# Designing a nanobody against an acylphosphatase

The target is an acylphosphatase from a Cloacimonadota bacterium: MAVWELTVTGRVQGVGFRWFVKRLALGMEVTGWVRNMPDSSVLVLAQAQEDVLNVFVSLMRLGNSRASVAKIDISPLDDSKDYYDFEIRK

The starting nanobody, numbered sequentially along its chain, is: QVQLVESGGGLVQAGGSLRLSCAASGFIFNSAMMAWYRQAPGKEREWVAAIISLLRLIKYADSVKGRFTISRDNAKNTVYLQMNSLKPEDTAVYYCYVQRGREYWGQGTQVTVSA

Co-folded model of the target and the binder:
Amino acid sequence: MAVWELTVTGRVQGVGFRWFVKRLALGMEVTGWVRNMPDSSVLVLAQAQEDVLNVFVSLMRLGNSRASVAKIDISPLDDSKDYYDFEIRK
Amino acid sequence: QVQLVESGGGLVQAGGSLRLSCAASGFIFNSAMMAWYRQAPGKEREWVAAIISLLRLIKYADSVKGRFTISRDNAKNTVYLQMNSLKPEDTAVYYCYVQRGREYWGQGTQVTVSA
């Protein structure tokens, strides 16, 4: 199990992206959370096996029909708790 | 170290065909995703086609379905984009993309489709 902090930049707020990310996470059994950031990026905390996280990032990169993902910064976390659901945070 | 080298771009008339190649090195065959993106002048970079190996899934953007085919040659660690029935709207720089723990981009290859 790994925990990654993902910073998603581009046209990713106001386009249904957080809901898309939650739906993707639930379908892949990824746990954690997603939120909008004041700088217009989206921050995702994702917990799963490392191979699953790589696929999750790949699919998130493709986005939904309204989003345009420019970049995803991946920051693995060394010290993490367990997450049992995936939630949208404000 | 991951390296991506695109080739096969050029000038072609509308209705024509091109085959792009992306030779990948520095990673093994089981990358999470290999994809083609394109960027036309004044537009955002957009994905075109993707192979997602763990899911054994191939996806295409709606604008290219039925005209473009993504494939790969495992022995050569190379992914291809066969582009048929090309339109002026397909004019762009085409980029190879790979994701495994990080995002990697090639240098791009220019495709120009004249009317």
């Amino acid at each position: 199990m790994a925990v990654w902090e993902l910073t998603v930049t581009g046209r990713v707020q106001g386009v249904g992206f957080r809901w898309f990310v939650k739906r993707l996470a639930l379908g892949m059994e990824v746990t954690g959370w997603v939120r909008n950031m004041p700088d217009s990026s989206v921050l995702v905390l994702a917990q799963a096996q490392e191979d699953v996280l790589n696929v999750f990032v790949s699919l998130m990169r493709l986005g939904n029909s309204r989003a345009s993902v420019a970049k995803i910064d991946i920051s693995p976390l060394d010290d993490s708790k367990d997450y049992y659901d995936f939630e949208i945070r404000k | 170290q991951v390296q991506l080298v695109e080739s096969g771009g050029g000038l072609v008339q509308a209705g024509g065909s091109l085959r792009l190649s992306c030779a990948a090195s520095g990673f093994i065959f089981n990358s999470a995703m290999m994809a083609w993106y394109r960027q036309a002048p004044g537009k955002e970079r957009e994905w075109v086609a993707a192979i997602i190996s763990l899911l054994r899934l191939i996806k295409y953007a709606d604008s290219v379905k039925g005209r473009f085919t993504i494939s790969r040659d495992n022995a050569k660690n190379t992914v291809y984009l066969q582009m048929n029935s090309l339109k002026p709207e397909d004019t762009a720089v085409y980029y190879c993309y790979v994701q495994r723990g990080r995002e990697y981009w090639g240098q791009g290859t220019q495709v120009t489709v004249s009317a």

Every structure and change in binding described here is a computer prediction, with nothing measured at the bench.

## The target's helical face

What would you expect K59H, in the binder's CDR2, to do to binding? It probably weakens it a great deal. The binder's K59 rests against target L62, whereas histidine makes no lasting contact. Lysine has a long hydrocarbon stem, and a shorter, stiffer ring may be unable to reach the leucine in the same way. The starting design remains the current lead.

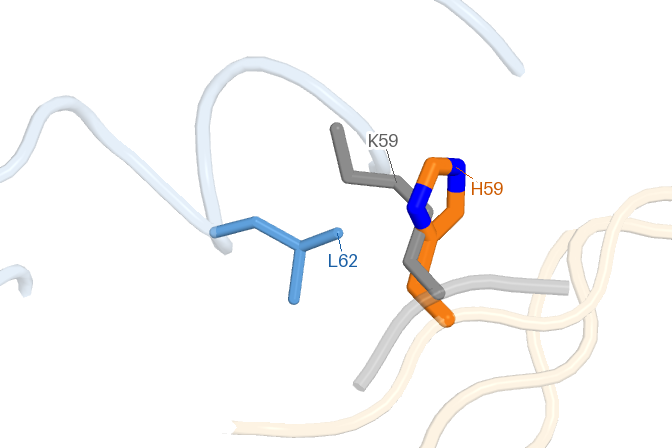
K59H beside target L62, with the old side chain in gray, the new one in orange and target residues in blue. These views use one predicted model apiece and draw its polar contacts as dashes; some don't hold up in repeat predictions, and the text doesn't count them.

Does the binder gain or lose affinity with A32V in CDR1 and Y97I in CDR3? It is predicted to lose heavily, and no reliable bound arrangement emerges. In the lead, A32 sits against target N54 and V55, and Y97 lies against target R61. Valine adds bulk at one site while isoleucine removes a ring suited to arginine's flat tip at the other. Either could be responsible, and both are dropped.

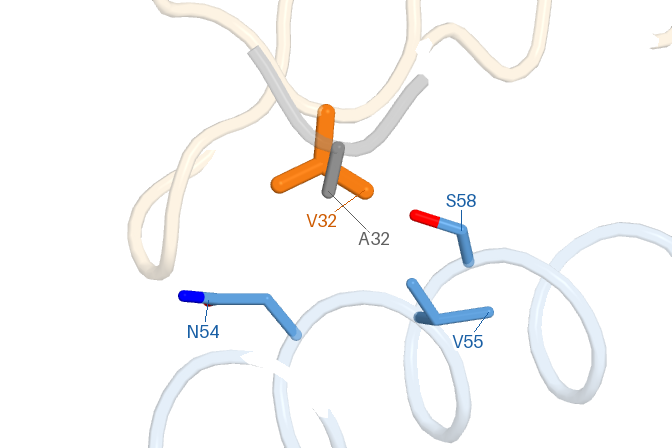
A32V with target N54, V55 and S58.

Would I52F in CDR2, together with R102Q in CDR3, help or hurt? The pair is predicted to hurt badly, leaving the binder's placement uncertain. Its I52 normally meets target L59, a natural match of two aliphatic side chains, while R102 only grazes target I74. We might suspect that phenylalanine is too large, but the arginine's charge disappears at the same time. The lead stands.

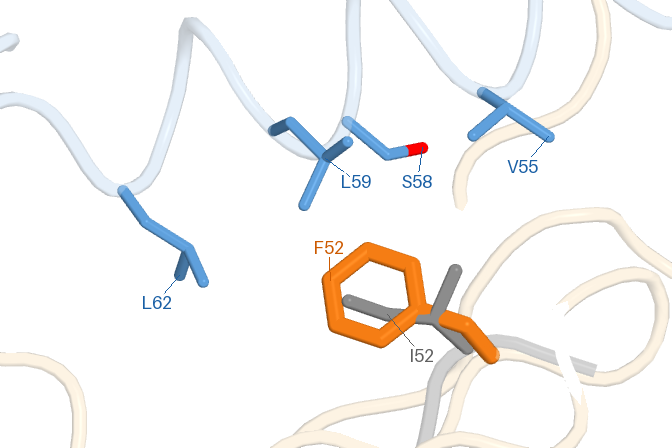
I52F with target V55, S58, L59 and L62.

## CDR1 and CDR2

How should binding respond to M34L in CDR1 and S53T in CDR2? It probably strengthens. Neither position holds a steady contact with the target, before or after, so the differences appear elsewhere. The binder's framework Y37 now lies against target R61 and hydrogen-bonds to it, and its W47 forms a hydrogen bond to the backbone of target L62. Meanwhile, binder G101 loses its backbone hydrogen bond to target N54, and binder E103 loses its packing against R61.

The mutations may subtly reposition the loops and let the framework settle closer, though we cannot tell which one matters. This variant becomes the current lead.

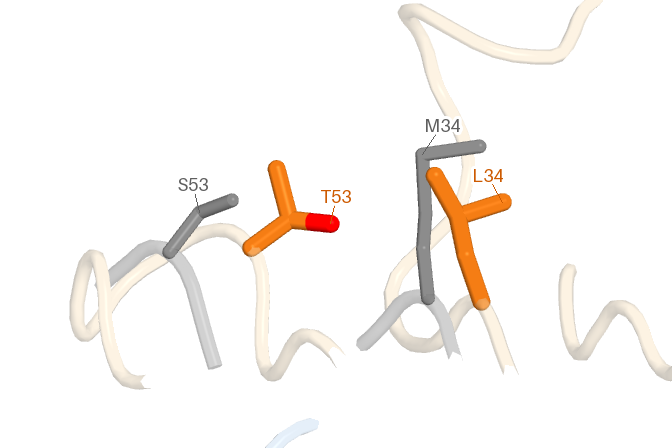
M34L and S53T, with no target residue near enough to be drawn.

Is affinity gained or lost when that lead takes on A32N and I52M? The model predicts a large loss. Locally, both mutations look productive. N32 keeps alanine's contact with target N54 and adds a hydrogen bond, while M52 keeps isoleucine's contacts with target S58 and L59 and also reaches L62.

Elsewhere, however, binder Y37 stops packing against target R61, binder Y97 loses a hydrogen bond to that arginine, and binder L54 parts from target D51. The new contacts seem to come at the expense of the overall fit, and neither mutation is kept.

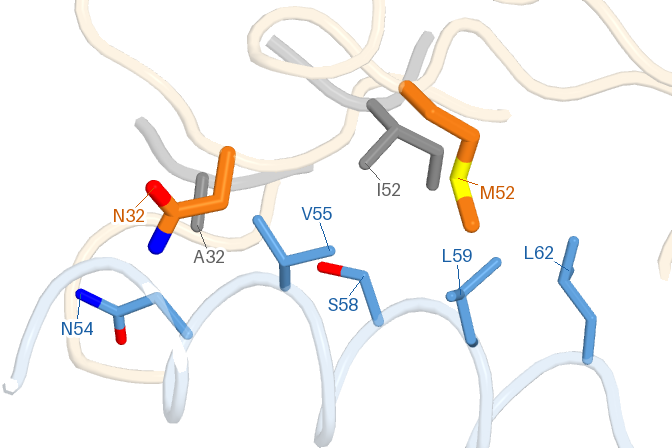
I52M and A32N with target N54, V55, S58, L59 and L62.

Do L55I and K59N, both in CDR2, help or hurt the interaction? They are expected to hurt severely, and the model cannot settle on a complex. The binder's L55 had touched target V55, and its K59 had touched target L62. Isoleucine is just as hydrophobic as leucine but branches nearer the backbone, and asparagine lacks lysine's long stem. The latter echoes the histidine result, although this round cannot divide the blame. We keep the lead.

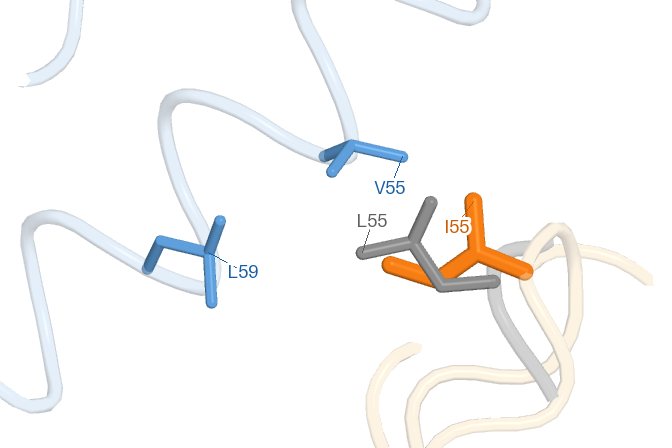
L55I, laid onto the lead's pose, with target V55 and L59.

## Where helix meets strand

What do you suppose G101T and E103D in CDR3 do to binding? They probably weaken it sharply. G101 only brushes target I74, and threonine finds no steady partner. E103 forms a salt bridge with target R61 and also reaches a neighboring strand, where it nestles against target I72 and hydrogen-bonds to its backbone.

Aspartate, one carbon shorter, keeps the salt bridge but loses both links to I72. Binder Y37 also loses its packing against R61. This suggests that reach matters as well as charge, though replacing a flexible glycine could also strain the loop. Both mutations are set aside.

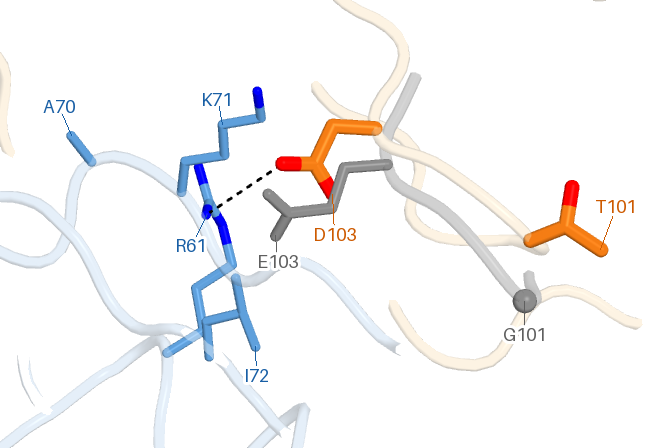
E103D and G101T with target R61, A70, K71 and I72.

Does a variant carrying A32I and Q99Y gain or lose affinity? It is predicted to gain. I32 touches target N54, just as alanine did. The larger change is in CDR3, where Q99 had rested against target V57 alone. Tyrosine keeps that contact, extends to target N54 and I74, and hydrogen-bonds to N54. Its broad ring and polar hydroxyl appear well suited to a patch that mixes hydrophobic side chains with an amide.

In addition, binder E44 now lies against target R11, and binder E103 regains its packing against target R61. Both mutations pass into the new lead, their separate contributions still unknown.

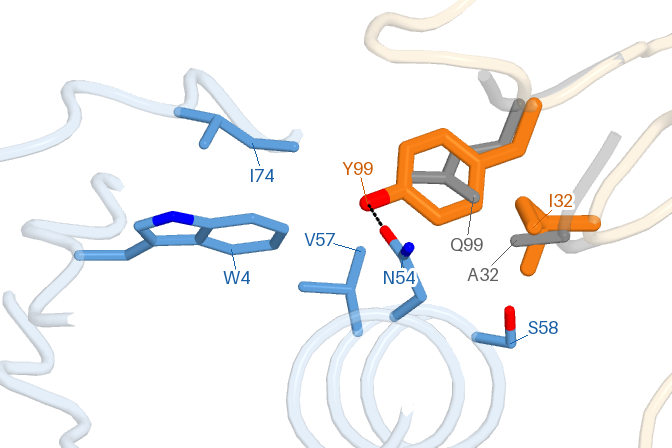
Q99Y and A32I with target W4, N54, V57, S58 and I74.

Would a tyrosine in CDR2, through I52Y, help or hurt? It is predicted to hurt greatly, with no trustworthy pose for the binder. I52 fits against target S58 and L59, and this time it is the only residue changed. Phenylalanine and methionine here also belonged to much poorer variants, so a reasonable inference is that the site prefers a compact, branched side chain to a longer or bulkier one. Isoleucine stays.

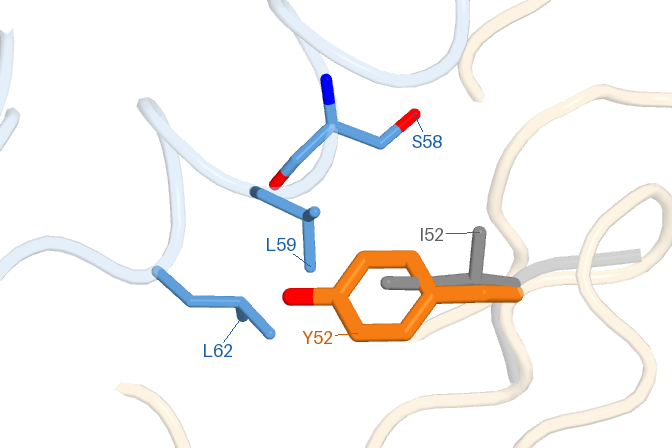
I52Y, laid onto the lead's pose, with target S58, L59 and L62.

What becomes of binding with Y99K and E103S? It probably falls a long way, and no convincing complex is found. In the lead, Y99 spans target N54, V57 and I74, while E103 ties target R61 to I72. Lysine lacks the ring, and serine has neither the length nor the charge of glutamate. The pair also makes CDR3 more positive near a target arginine, which could add repulsion. The lead is unchanged.

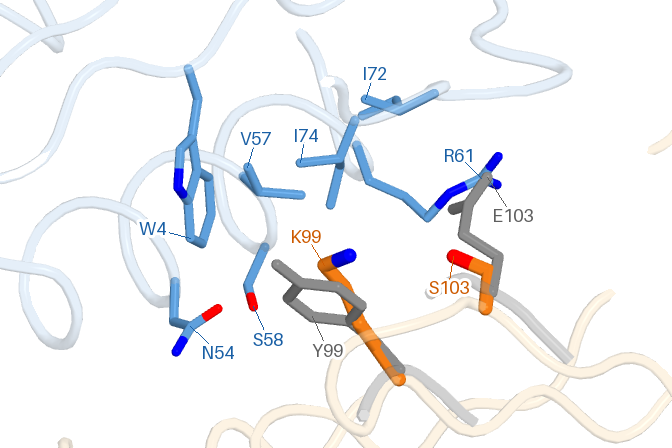
Y99K and E103S, laid onto the lead's pose, with target W4, N54, V57, S58, R61, I72 and I74.

Is there affinity to be gained or lost from K59I with E103W? A great deal is lost in the prediction, which again offers no dependable arrangement. Isoleucine could in principle suit target L62, but it is shorter than the lysine it replaces. Tryptophan could stack on target R61, but it cannot reproduce glutamate's salt bridge and may crowd target I72. With no pose to inspect, these remain possibilities, and neither mutation is retained.

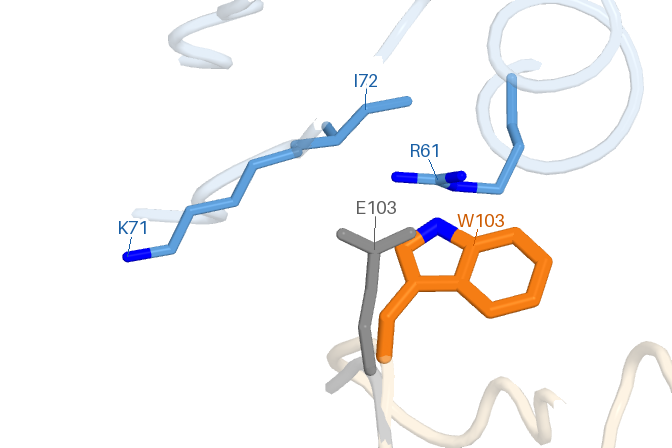
E103W, laid onto the lead's pose, with target R61, K71 and I72.

Does E103W help or hurt when paired with Y99G? This combination is also predicted to hurt badly, leaving the binding mode unresolved. Glycine removes the whole side chain that covered target N54, V57 and I74, and tryptophan again removes the acid facing target R61. An aromatic ring at 103 does not appear to make up for these losses. The lead keeps Y99 and E103.

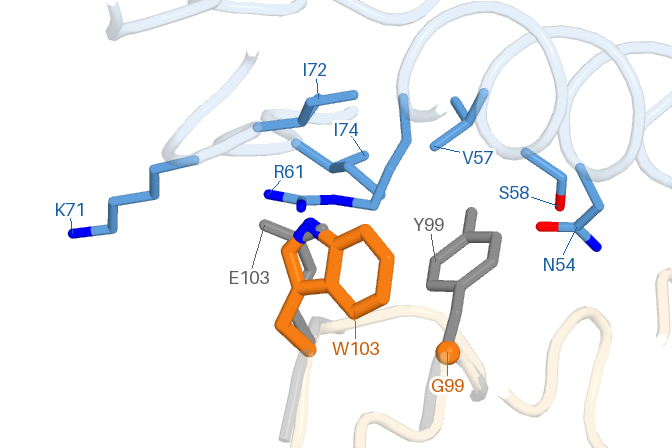
E103W and Y99G, laid onto the lead's pose, with target N54, V57, S58, R61, K71, I72 and I74.

## The loops along the helix

What would you expect from I32A, which restores the original CDR1 residue? It probably strengthens binding. Both side chains touch target N54, so the contacts do not explain the difference, though alanine may simply fit more easily against the helix.

This round also separates the earlier pair. The variant differs by Q99Y alone from the lead that preceded A32I and Q99Y, so the tyrosine earns the credit for that predicted gain. The alanine version becomes the current lead.

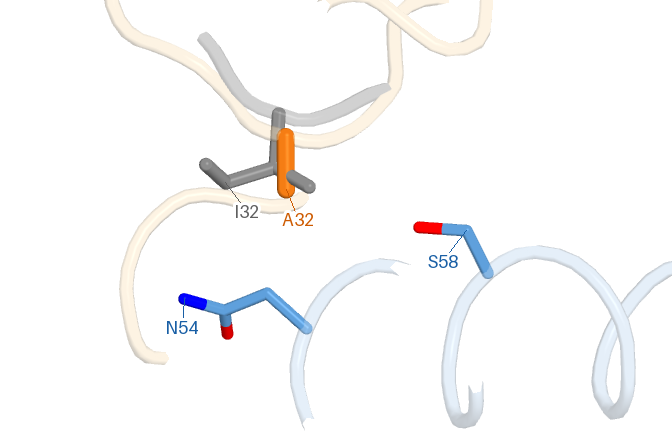
I32A with target N54 and S58.

Does A32V, now on its own, raise or lower affinity? It is predicted to lower it. Valine still touches target N54, but binder Y37 loses its packing against target R61, as does binder E103 against target I72. Two extra methyl groups may be enough to shift how the nanobody sits. Alanine has now outperformed both branched residues in direct comparisons, and it stays.

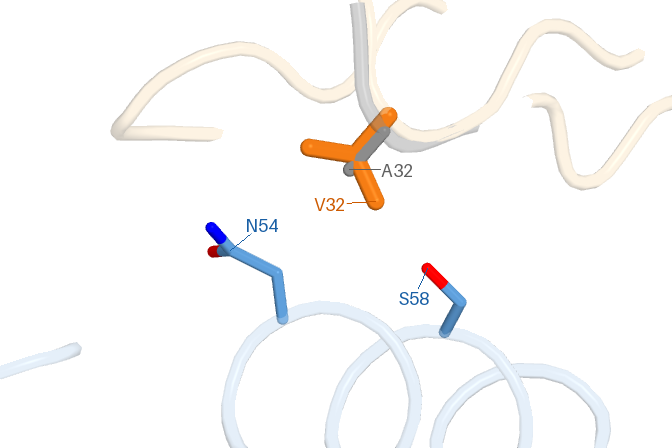
A32V with target N54 and S58.

Would two aromatic mutations, A32Y and K59W, help or hurt? The model expects them to hurt substantially. Y32 keeps the contact with target N54 and adds a hydrogen bond to target D51. W59 keeps the contact with target L62 and also reaches target L59. These added contacts do not account for the decline, although the rings may be awkward to accommodate. The lead is retained.

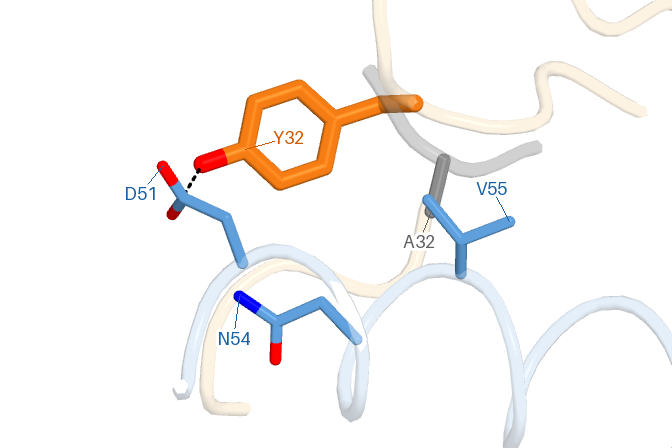
A32Y, with the old binder laid onto the new pose, beside target D51, N54 and V55.

How would binding change with A50G in CDR2? It would probably weaken greatly, as the model no longer places the binder with confidence. The methyl group of A50 sits against target L62. Removing it may leave a gap beside the leucine, and glycine may also loosen the backbone that supports CDR2. The lead keeps its alanine.

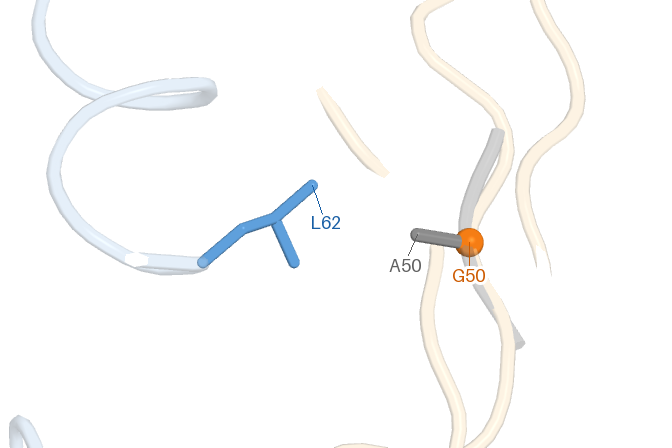
A50G, laid onto the lead's pose, with target L62.

## What this target wants

The best design overall carries M34L, S53T and Q99Y. It has a confidently modelled interface and is predicted to bind far better than the starting nanobody.

Its sequence is: QVQLVESGGGLVQAGGSLRLSCAASGFIFNSAMLAWYRQAPGKEREWVAAIITLLRLIKYADSVKGRFTISRDNAKNTVYLQMNSLKPEDTAVYYCYVYRGREYWGQGTQVTVSA

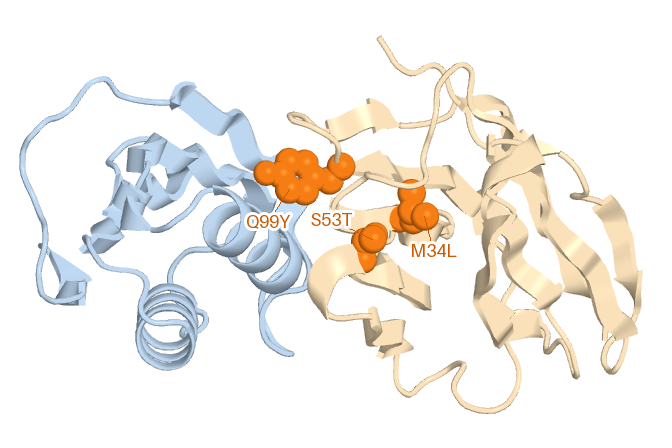
The final complex, with the target in pale blue, the binder in pale orange and side chains that differ from the start as orange spheres.

The predictions favor close, largely hydrophobic packing along the target's helix. Target L62 is surrounded by binder M33, W47, A50 and K59, with alanine preferred to glycine at 50 and the long lysine preferred to histidine at 59. Binder I52 covers target S58 and L59, while binder L54 and L55 cover target V55. Facing target N54, binder position 32 does best with a small alanine.

Around target R61, the favored arrangement combines two binder tyrosines, Y37 and Y97, with a glutamate at 103 that is long enough to reach target I72 as well. A tyrosine at binder position 99 bridges target N54, V57 and I74, and framework E44 adds a salt bridge to target R11. Binder L34 and T53 are favored as a pair, apparently through an indirect effect.

The predictions argue against extra bulk at binder positions 32 and 52. They also discourage replacing K59, Y99 or E103, although most of that evidence comes from paired mutations. A new contact is not enough to recommend a mutation, especially if the contacts around target R61 are lost along the way.